Side chains at the interface of a minibinder and a DUF218 protein

The surface this binder covers lies mostly on helices near the C-terminus of its target, a bacterial DUF218 domain-containing protein. It mixes nonpolar side chains, including tryptophan, methionine and isoleucine, with charged aspartates, arginines and a lysine. The 63-residue binder meets it with its second and third helices and the loop that follows. All structures and binding outcomes here are computer predictions, not measurements.

Target sequence: MRKKKKGVCTMNMQVESATKKLLEFFTEHTRFEELPDADIIVVFGHYDQRVAQQAAYLWQMGKARHIIIAGKGGSGIPREYETEADFYAALMIGRGIPKEAILLEKTSTNSLENVQKGMEVWKAAGIDPKTIIACSIPLLLRRSCATLRKQCPNTVVHGSAFKMREDEWFSWDRLMRIVAEVDRLDQYAEKGDIETVEIPPHIRSAVQTVKLYCIA

Starting binder sequence: SAAEELAGEFDFNDDAKEFFFIFYKFFVEVNGEEPSPGNPEVAKRFLDIFFRNSELFKGVKRR

Predicted starting complex, target first:
Amino acid sequence: MRKKKKGVCTMNMQVESATKKLLEFFTEHTRFEELPDADIIVVFGHYDQRVAQQAAYLWQMGKARHIIIAGKGGSGIPREYETEADFYAALMIGRGIPKEAILLEKTSTNSLENVQKGMEVWKAAGIDPKTIIACSIPLLLRRSCATLRKQCPNTVVHGSAFKMREDEWFSWDRLMRIVAEVDRLDQYAEKGDIETVEIPPHIRSAVQTVKLYCIA
Amino acid sequence: SAAEELAGEFDFNDDAKEFFFIFYKFFVEVNGEEPSPGNPEVAKRFLDIFFRNSELFKGVKRR
């Protein structure tokens, strides 16, 4: 009977290890100690408050003078807010960020639009950035950075994300989203939406491990 | 497509439909079989895994 439990534990540990590798790969995070000062922080809207908290922290530490928040909607934000951008702005203002440091883009519905419409907003404000810090949820950070690099080719882009708990991504639905992110990197590069992201063989192996678990 | 035909049997919202197509692609890649209305044994296996595991599909109804 030990073989059945050992086999299940081994498969679970392999899936957990693969998932951690995938999340580490997708989280193109620059540690604070290595993060250069930037002209702007670009925040990709979401319902997770920790994205706004990370961006506010970076601003308070003097990493940029302006924060651009992009995002129209999401079913997970509190009902009193019309958009993700409004929700995140309220969180940042509540943490002491002056309203004048925050520029809002409220109509975008995907990462490409977050960038393209965010660019319209910061250009209208007279900002011509050379260095950008990107903030998004960890799973989407590599793609967020790749989107900025493609759409703003004369800029240097660094990513910054909050740290996830190890276990917060170990549900079937979340594993499916993690595996799908690899396909999106390839697909969106082919479309010209993002810069090509090299995906190492050990990451493609980790994808396969999680796929096999999801279809079992 | 076979995936669209099968998905059309259910009242998926946009989120659930996205997951359906992601999982459909994975299932075909690994098993080499296409779930479809014309292949009900494969379709049943696919749907059983899909509906067993996802929280997004609770309350989804067959048309």
């Amino acid at each position: 009977m030990r073989k059945k439990k050992k086999g299940v534990c081994t498969m679970n540990m392999q899936v957990e290890s693969a998932t951690k590798k995938l999340l580490e790969f997708f989280t193109e995070h620059t540690r604070f100690e290595e993060l250069p000062d930037a002209d702007i922080i670009v925040v990709f809207g979401h319902y997770d408050q920790r994205v706004a908290q990370q961006a506010a922290y970076l601003w308070q530490m003097g990493k940029a003078r302006h924060i651009i928040i992009a995002g129209k909607g999401g079913s997970g934000i509190p009902r009193e807010y019309e958009t993700e951008a409004d929700f995140y702005a309220a969180l940042m203002i509540g943490r002491g960020i002056p309203k004048e440091a925050i520029l809002l883009e409220k109509t975008s519905t995907n990462s490409l639009e977050n960038v393209q419409k965010g660019m319209e907003v910061w250009k209208a404000a007279g900002i011509d950035p050379k260095t950008i810090i990107a903030c998004s949820i960890p799973l989407l950070l590599r793609r967020s950075c790749a989107t900025l690099r493609k759409q703003c080719p004369n800029t240097v882009v660094h990513g910054s994300a909050f740290k996830m708990r190890e276990d917060e991504w170990f549900s079937w639905d979340r594993l499916m989203r993690i595996v799908a992110e690899v396909d999106r990197l390839d697909q969106y590069a082919e479309k010209g939406d993002i810069e090509t992201v090299e995906i190492p063989p050990h990451i493609r192996s980790a994808v396969q491990t999680v796929k096999l678990y999801c279809i079992a | 497509s076979a995936a669209e035909e099968l998905a059309g049997e259910f009242d998926f919202n946009d989120d659930a439909k996205e997951f359906f197509f992601i999982f459909y692609k994975f299932f075909v890649e690994v098993n080499g079989e296409e779930p479809s209305p014309g292949n009900p044994e494969v379709a049943k296996r696919f749907l059983d895994i899909f509906f067993r595991n996802s929280e997004l599909f609770k309350g989804v109804k067959r048309r």

Every substitution is in the binder. Each mutant is made from and compared with the parent, the best design so far, and its substitutions are kept only if it becomes the new parent.

What follows from p.Phe19Lys with p.Phe26Ser? In helix 2, Phe19 rests against target Asp173 and Arg177, and Phe26 against target Met176, Val179 and Lys211.

Prediction: Binding is expected to be greatly reduced, and no reliable complex is modelled. Losing two nonpolar rings probably removes too much contact surface, though the two effects cannot be separated.

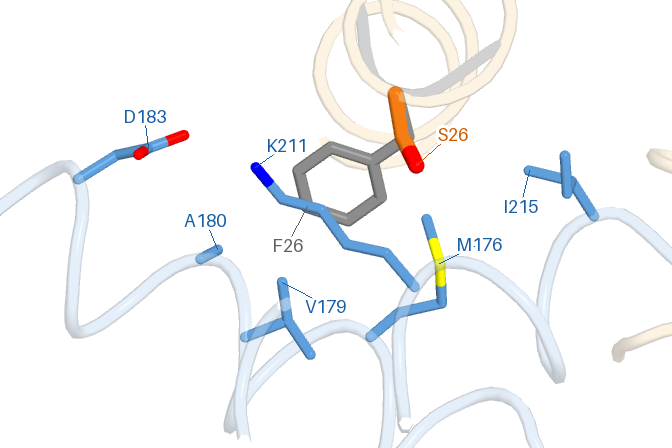
The p.Phe26Ser substitution, overlaid on the parent's pose, with the old side chain gray, the new one orange and target residues, including Met176, Val179 and Lys211, blue. Dashes in these pictures mark polar contacts in a single prediction; the text counts only contacts that most of the models share.

What does p.Phe19Gln do alone, replacing the ring beside target Asp173 and Arg177?

Prediction: Predicted binding is essentially unchanged, so the parent stays. Gln19 hydrogen-bonds to both residues, while binder Glu18 gains a salt bridge to target Arg177 and binder Phe50 meets target Trp172. These gains may simply offset the lost ring.

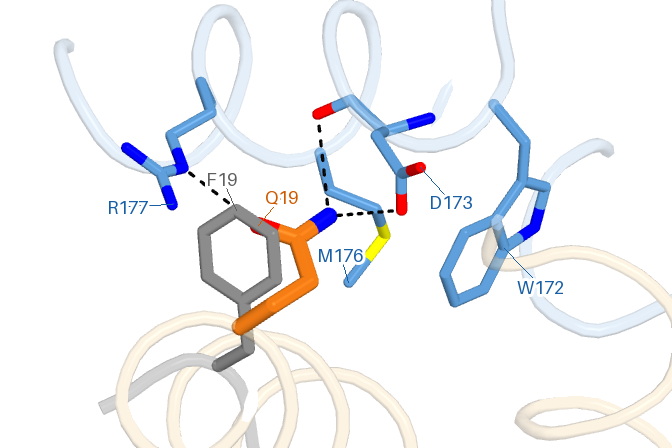
The p.Phe19Gln site with target Trp172, Asp173, Met176 and Arg177.

How does p.Phe26Val fare, shrinking the side chain that touches target Met176, Val179 and Lys211?

Prediction: This mutant is a better predicted binder and becomes the parent. Val26 still reaches Met176 and Lys211, and binder Leu56 now meets target Asp173. A compact nonpolar group may let the helix settle more comfortably.

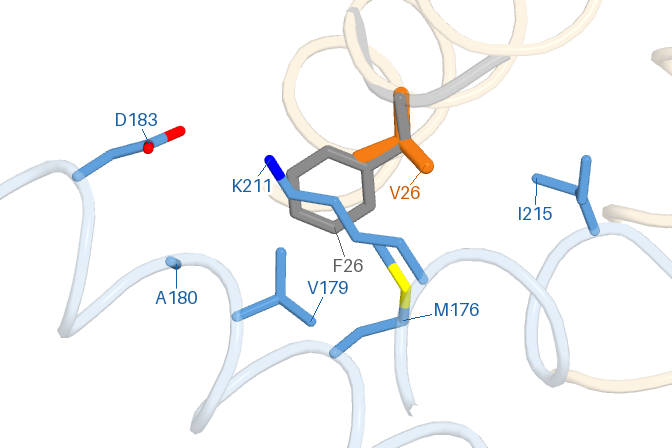
The p.Phe26Val site with target Met176, Val179 and Lys211.

Ile22 in helix 2 lies against target Met176 and Ala180. What is the effect of p.Ile22Val?

Prediction: Predicted binding is about the same, and Ile22 stays. Valine keeps both contacts, and binder Phe50 gains one with target Trp172. The extra carbon of isoleucine seems dispensable.

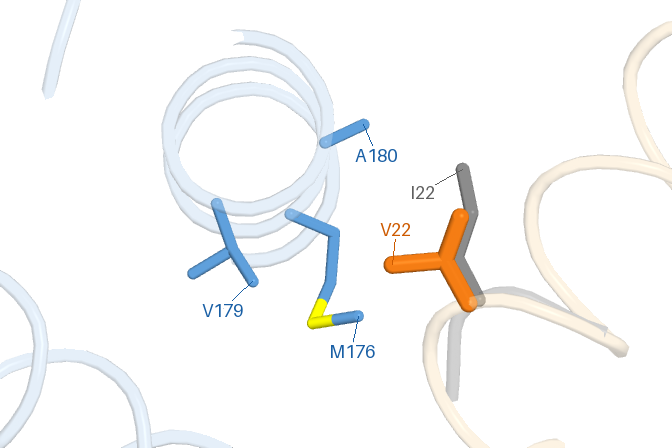
The p.Ile22Val site with target Met176, Val179 and Ala180.

Lys25 in helix 2 forms a salt bridge with target Asp183, and Arg52 in helix 3 hydrogen-bonds to the backbone of target Ala216. What happens with p.Lys25Asn and p.Arg52Phe?

Prediction: The mutant is expected to be a weaker binder. Neither new residue holds a lasting target contact, although binder Val26 gains one with target Ile215. Either lost polar interaction could account for the decline.

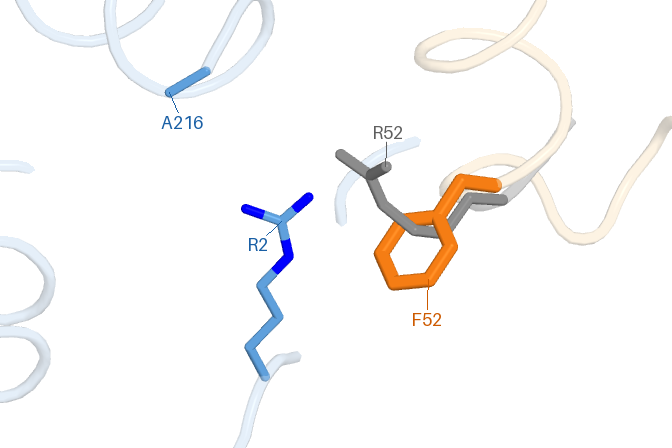
The p.Arg52Phe site with target Arg2 and Ala216.

With Val26 in place, Phe19 still lies against target Asp173 and Arg177. How does p.Phe19Gln fare in this parent?

Prediction: Predicted binding is improved, and Gln19 is carried forward. Its amide plausibly suits these charged neighbors, as it hydrogen-bonds to both, and binder Phe50 meets target Trp172. Similar contacts brought no gain alongside Phe26, so they do not explain why the background matters.

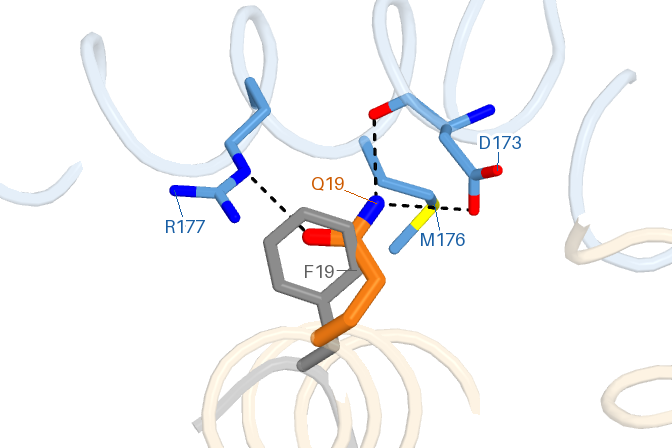
The p.Phe19Gln site with target Asp173, Met176 and Arg177.

Arg52 now only grazes target Ala216. What does p.Arg52Trp do?

Prediction: It gives a far poorer predicted binder, with no dependable placement on the target. So faint a contact does not explain the loss; the bulky ring or the missing charge may be responsible.

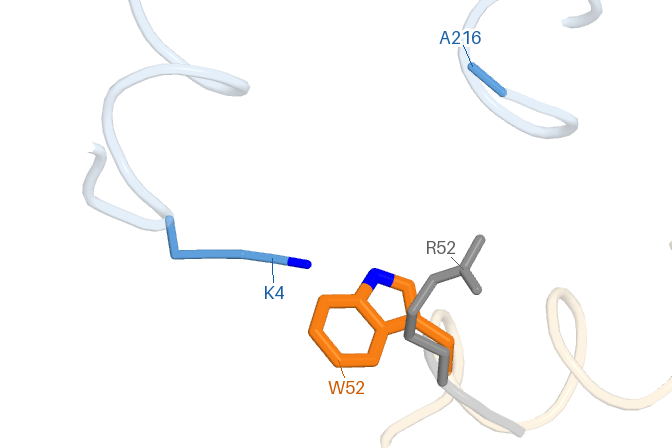
The p.Arg52Trp substitution, overlaid on the parent's pose, with target Lys4 and Ala216.

Phe50 and Asn53 in helix 3 both lean on target Trp172. What comes of p.Phe50Asn with p.Asn53Ser?

Prediction: Predicted binding is sharply reduced, and the complex cannot be modelled with confidence. The smaller side chains probably leave Trp172 poorly covered, but neither substitution can be singled out.

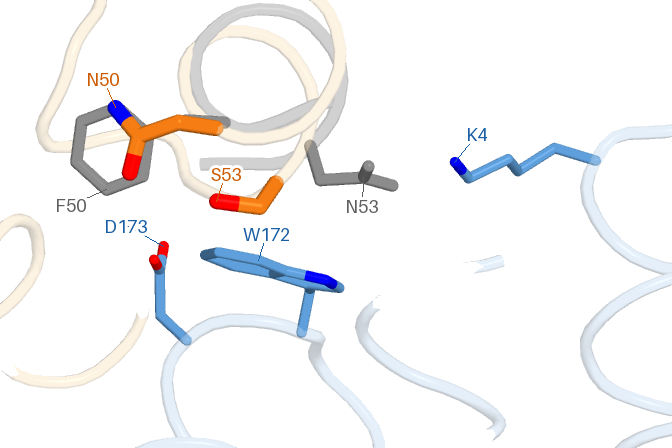
The p.Phe50Asn and p.Asn53Ser substitutions, overlaid on the parent's pose, with target Lys4, Trp172 and Asp173.

Glu18 in helix 2 forms salt bridges with target Arg177 and Arg184, while Leu56 in the binder's loop brushes target Asp173. What about p.Glu18Arg with p.Leu56Val?

Prediction: A much weaker binder is expected, and no trustworthy pose emerges. A positive charge facing two arginines would likely be repelled, although the loop substitution may also contribute.

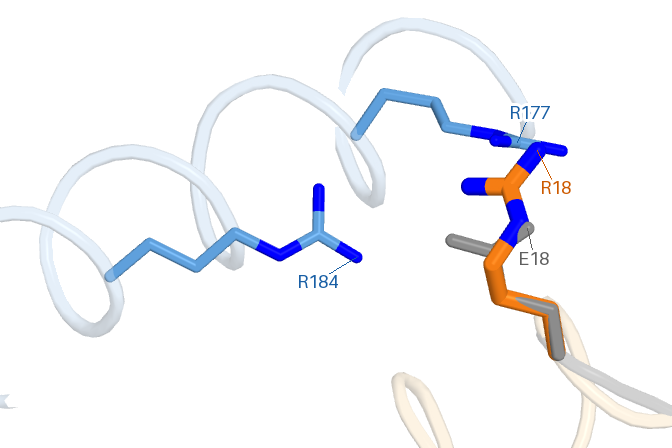
The p.Glu18Arg substitution, overlaid on the parent's pose, with target Arg177 and Arg184.

Val26 touches target Met176 and Lys211. How does p.Val26Trp compare?

Prediction: Predicted binding is greatly reduced. Trp26 additionally reaches target Val179 and Ala180, but binder Glu18 and Gln19 lose their polar links to target Arg177, and binder Glu29 loses its packing against Lys211. The large ring may wedge the helix out of position.

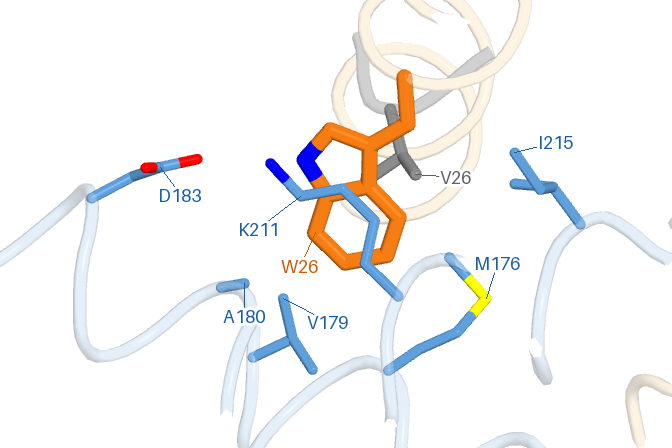
The p.Val26Trp site with target Met176, Val179, Ala180 and Lys211.

Ile49 in helix 3 sits against target Ile215. What is the result of p.Ile49Glu?

Prediction: The mutant is a poorer predicted binder. Glu49 hardly reaches Ile215, though binder Val26 now contacts it. A carboxylate is probably a poor partner for this nonpolar side chain.

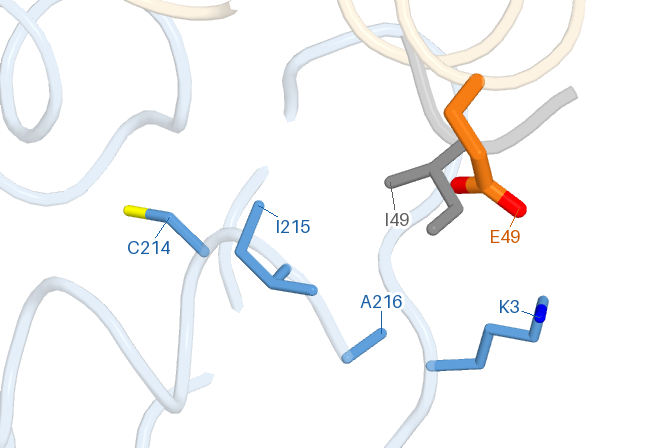
The p.Ile49Glu site with target Cys214, Ile215 and Ala216.

What if p.Ile49Lys instead replaces the isoleucine beside target Ile215 with a positive charge?

Prediction: Predicted binding is reduced. Lys49 hydrogen-bonds to the backbone of Ile215, and binder Val26 and Phe27 gain contact with that residue. These additions apparently do not make up for the fit between two isoleucines.

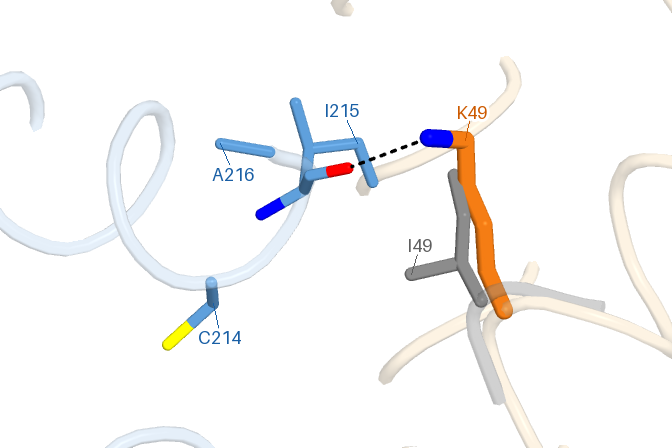
The p.Ile49Lys site with target Cys214, Ile215 and Ala216.

And what does p.Ile49Trp do, placing an aromatic ring at the same contact with target Ile215?

Prediction: This mutant is expected to bind far more weakly, and its position on the target is uncertain. Together with the charged variants, it suggests that position 49 needs both nonpolar character and moderate size.

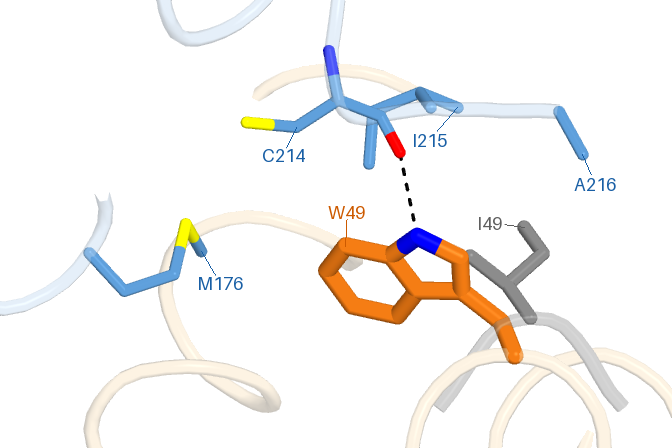
The p.Ile49Trp substitution, overlaid on the parent's pose, with target Met176, Cys214, Ile215 and Ala216.

In helix 2, Glu29 lies along target Lys211 and forms a salt bridge with it, while Asn31 skims target Ile215. What follows from p.Glu29Asp with p.Asn31Thr?

Prediction: A stronger binder is expected, and both substitutions pass into the parent. Asp29 keeps the salt bridge and Thr31 stays marginal, while binder Val30 gains contact with Lys211 and binder Glu18 settles against target Arg177. The shorter acid may allow a closer fit, but the credit belongs to the pair.

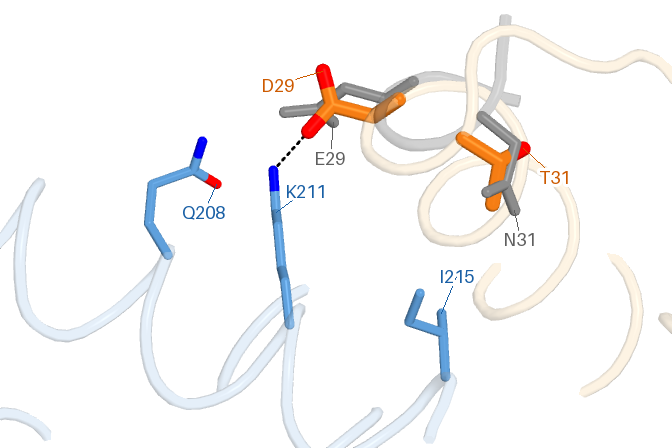
The p.Glu29Asp and p.Asn31Thr sites with target Gln208, Lys211 and Ile215.

How does p.Val26Gln fare, putting an amide where valine meets target Met176 and Lys211?

Prediction: Predicted binding falls steeply, leaving no credible bound arrangement. A polar group here would probably give up its water without finding adequate hydrogen bonds in return.

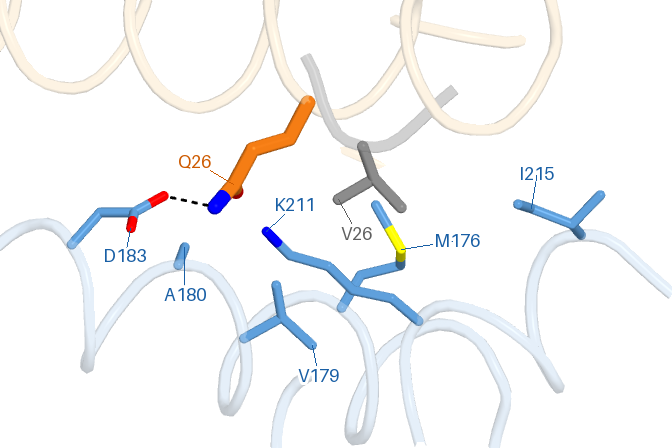
The p.Val26Gln substitution, overlaid on the parent's pose, with target Met176, Val179 and Lys211.

Ile22 touches target Met176 and Ala180, and Phe50 touches target Trp172. What happens when p.Ile22Val accompanies p.Phe50Trp?

Prediction: Predicted binding is improved, making this the parent. Both positions keep their partners. Binder Gln19 gains contact with Trp172 and Met176 but loses its hydrogen bond to the backbone of target Asp173, and binder Glu18 lets go of target Arg177. Val22 was neutral earlier, which points toward the broader ring of Trp50, but that comparison used a different parent.

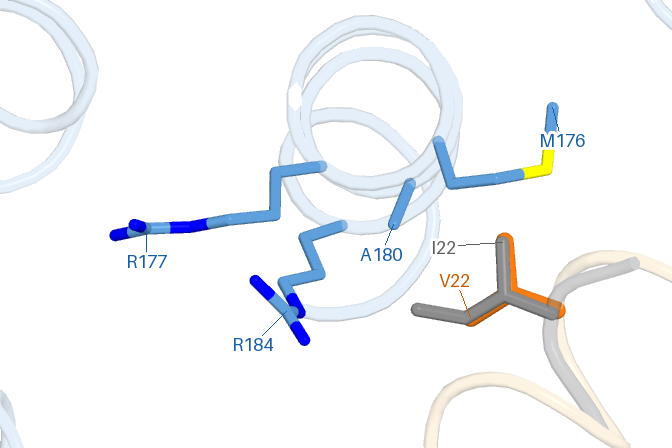
The p.Ile22Val site with target Met176, Arg177, Ala180 and Arg184.

Phe57 in the binder's loop has no persistent contact with the target. What does p.Phe57Ala do?

Prediction: The mutant is a better predicted binder and becomes the parent. Ala57 makes no regular contact either, but target Asp173 trades a hydrogen bond with binder Ser54 for one with the backbone of binder Leu56. The benefit is probably indirect, through a shift in the loop.

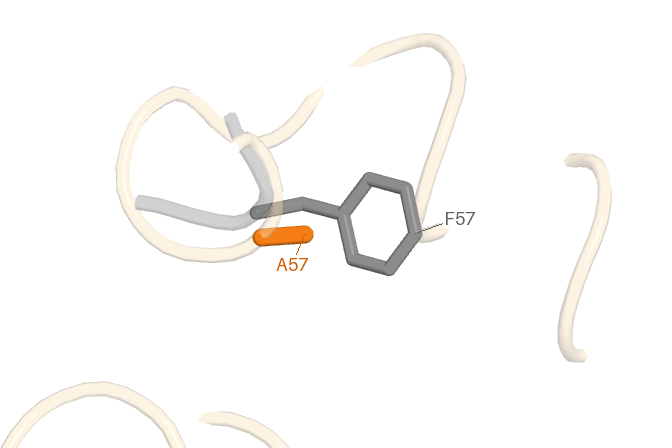
The p.Phe57Ala site, with no target residue near enough to be drawn.

This last mutant is the best of the series and a far better predicted binder than the start. It carries p.Phe19Gln, p.Ile22Val, p.Phe26Val, p.Glu29Asp, p.Asn31Thr, p.Phe50Trp and p.Phe57Ala.

Final binder sequence: SAAEELAGEFDFNDDAKEQFFVFYKVFVDVTGEEPSPGNPEVAKRFLDIWFRNSELAKGVKRR

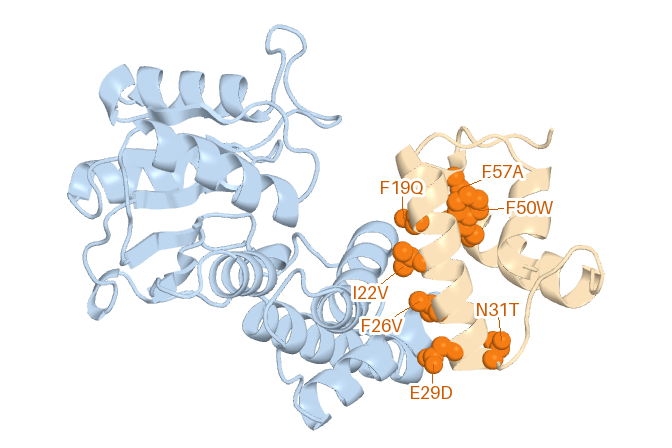
The whole final complex, with the target pale blue, the binder pale orange and side chains that differ from the start as orange spheres.

For this target, the predictions favor a nonpolar core of well-matched size. Binder position 22 takes valine or isoleucine against target Met176 and Ala180, position 26 takes valine beside target Lys211, and position 49 takes isoleucine against target Ile215. An aromatic ring at 50 joins binder Asn53 on target Trp172. Binder Phe23 and Val30 complete this core in the model, though neither is varied.

Around the core, the favored designs match the target's polar groups: binder Glu18 faces target Arg184, binder Lys25 faces target Asp183, and an acid at 29 faces target Lys211. Binder Gln19 and the loop backbone hydrogen-bond to target Asp173, with a small residue preferred at 57. The predictions disfavor tryptophan at 26, 49 or 52, a polar residue at 26 and a charge at 49. On the less direct evidence of paired substitutions, they also disfavor breaking the salt bridges or shrinking the side chains that cover target Trp172.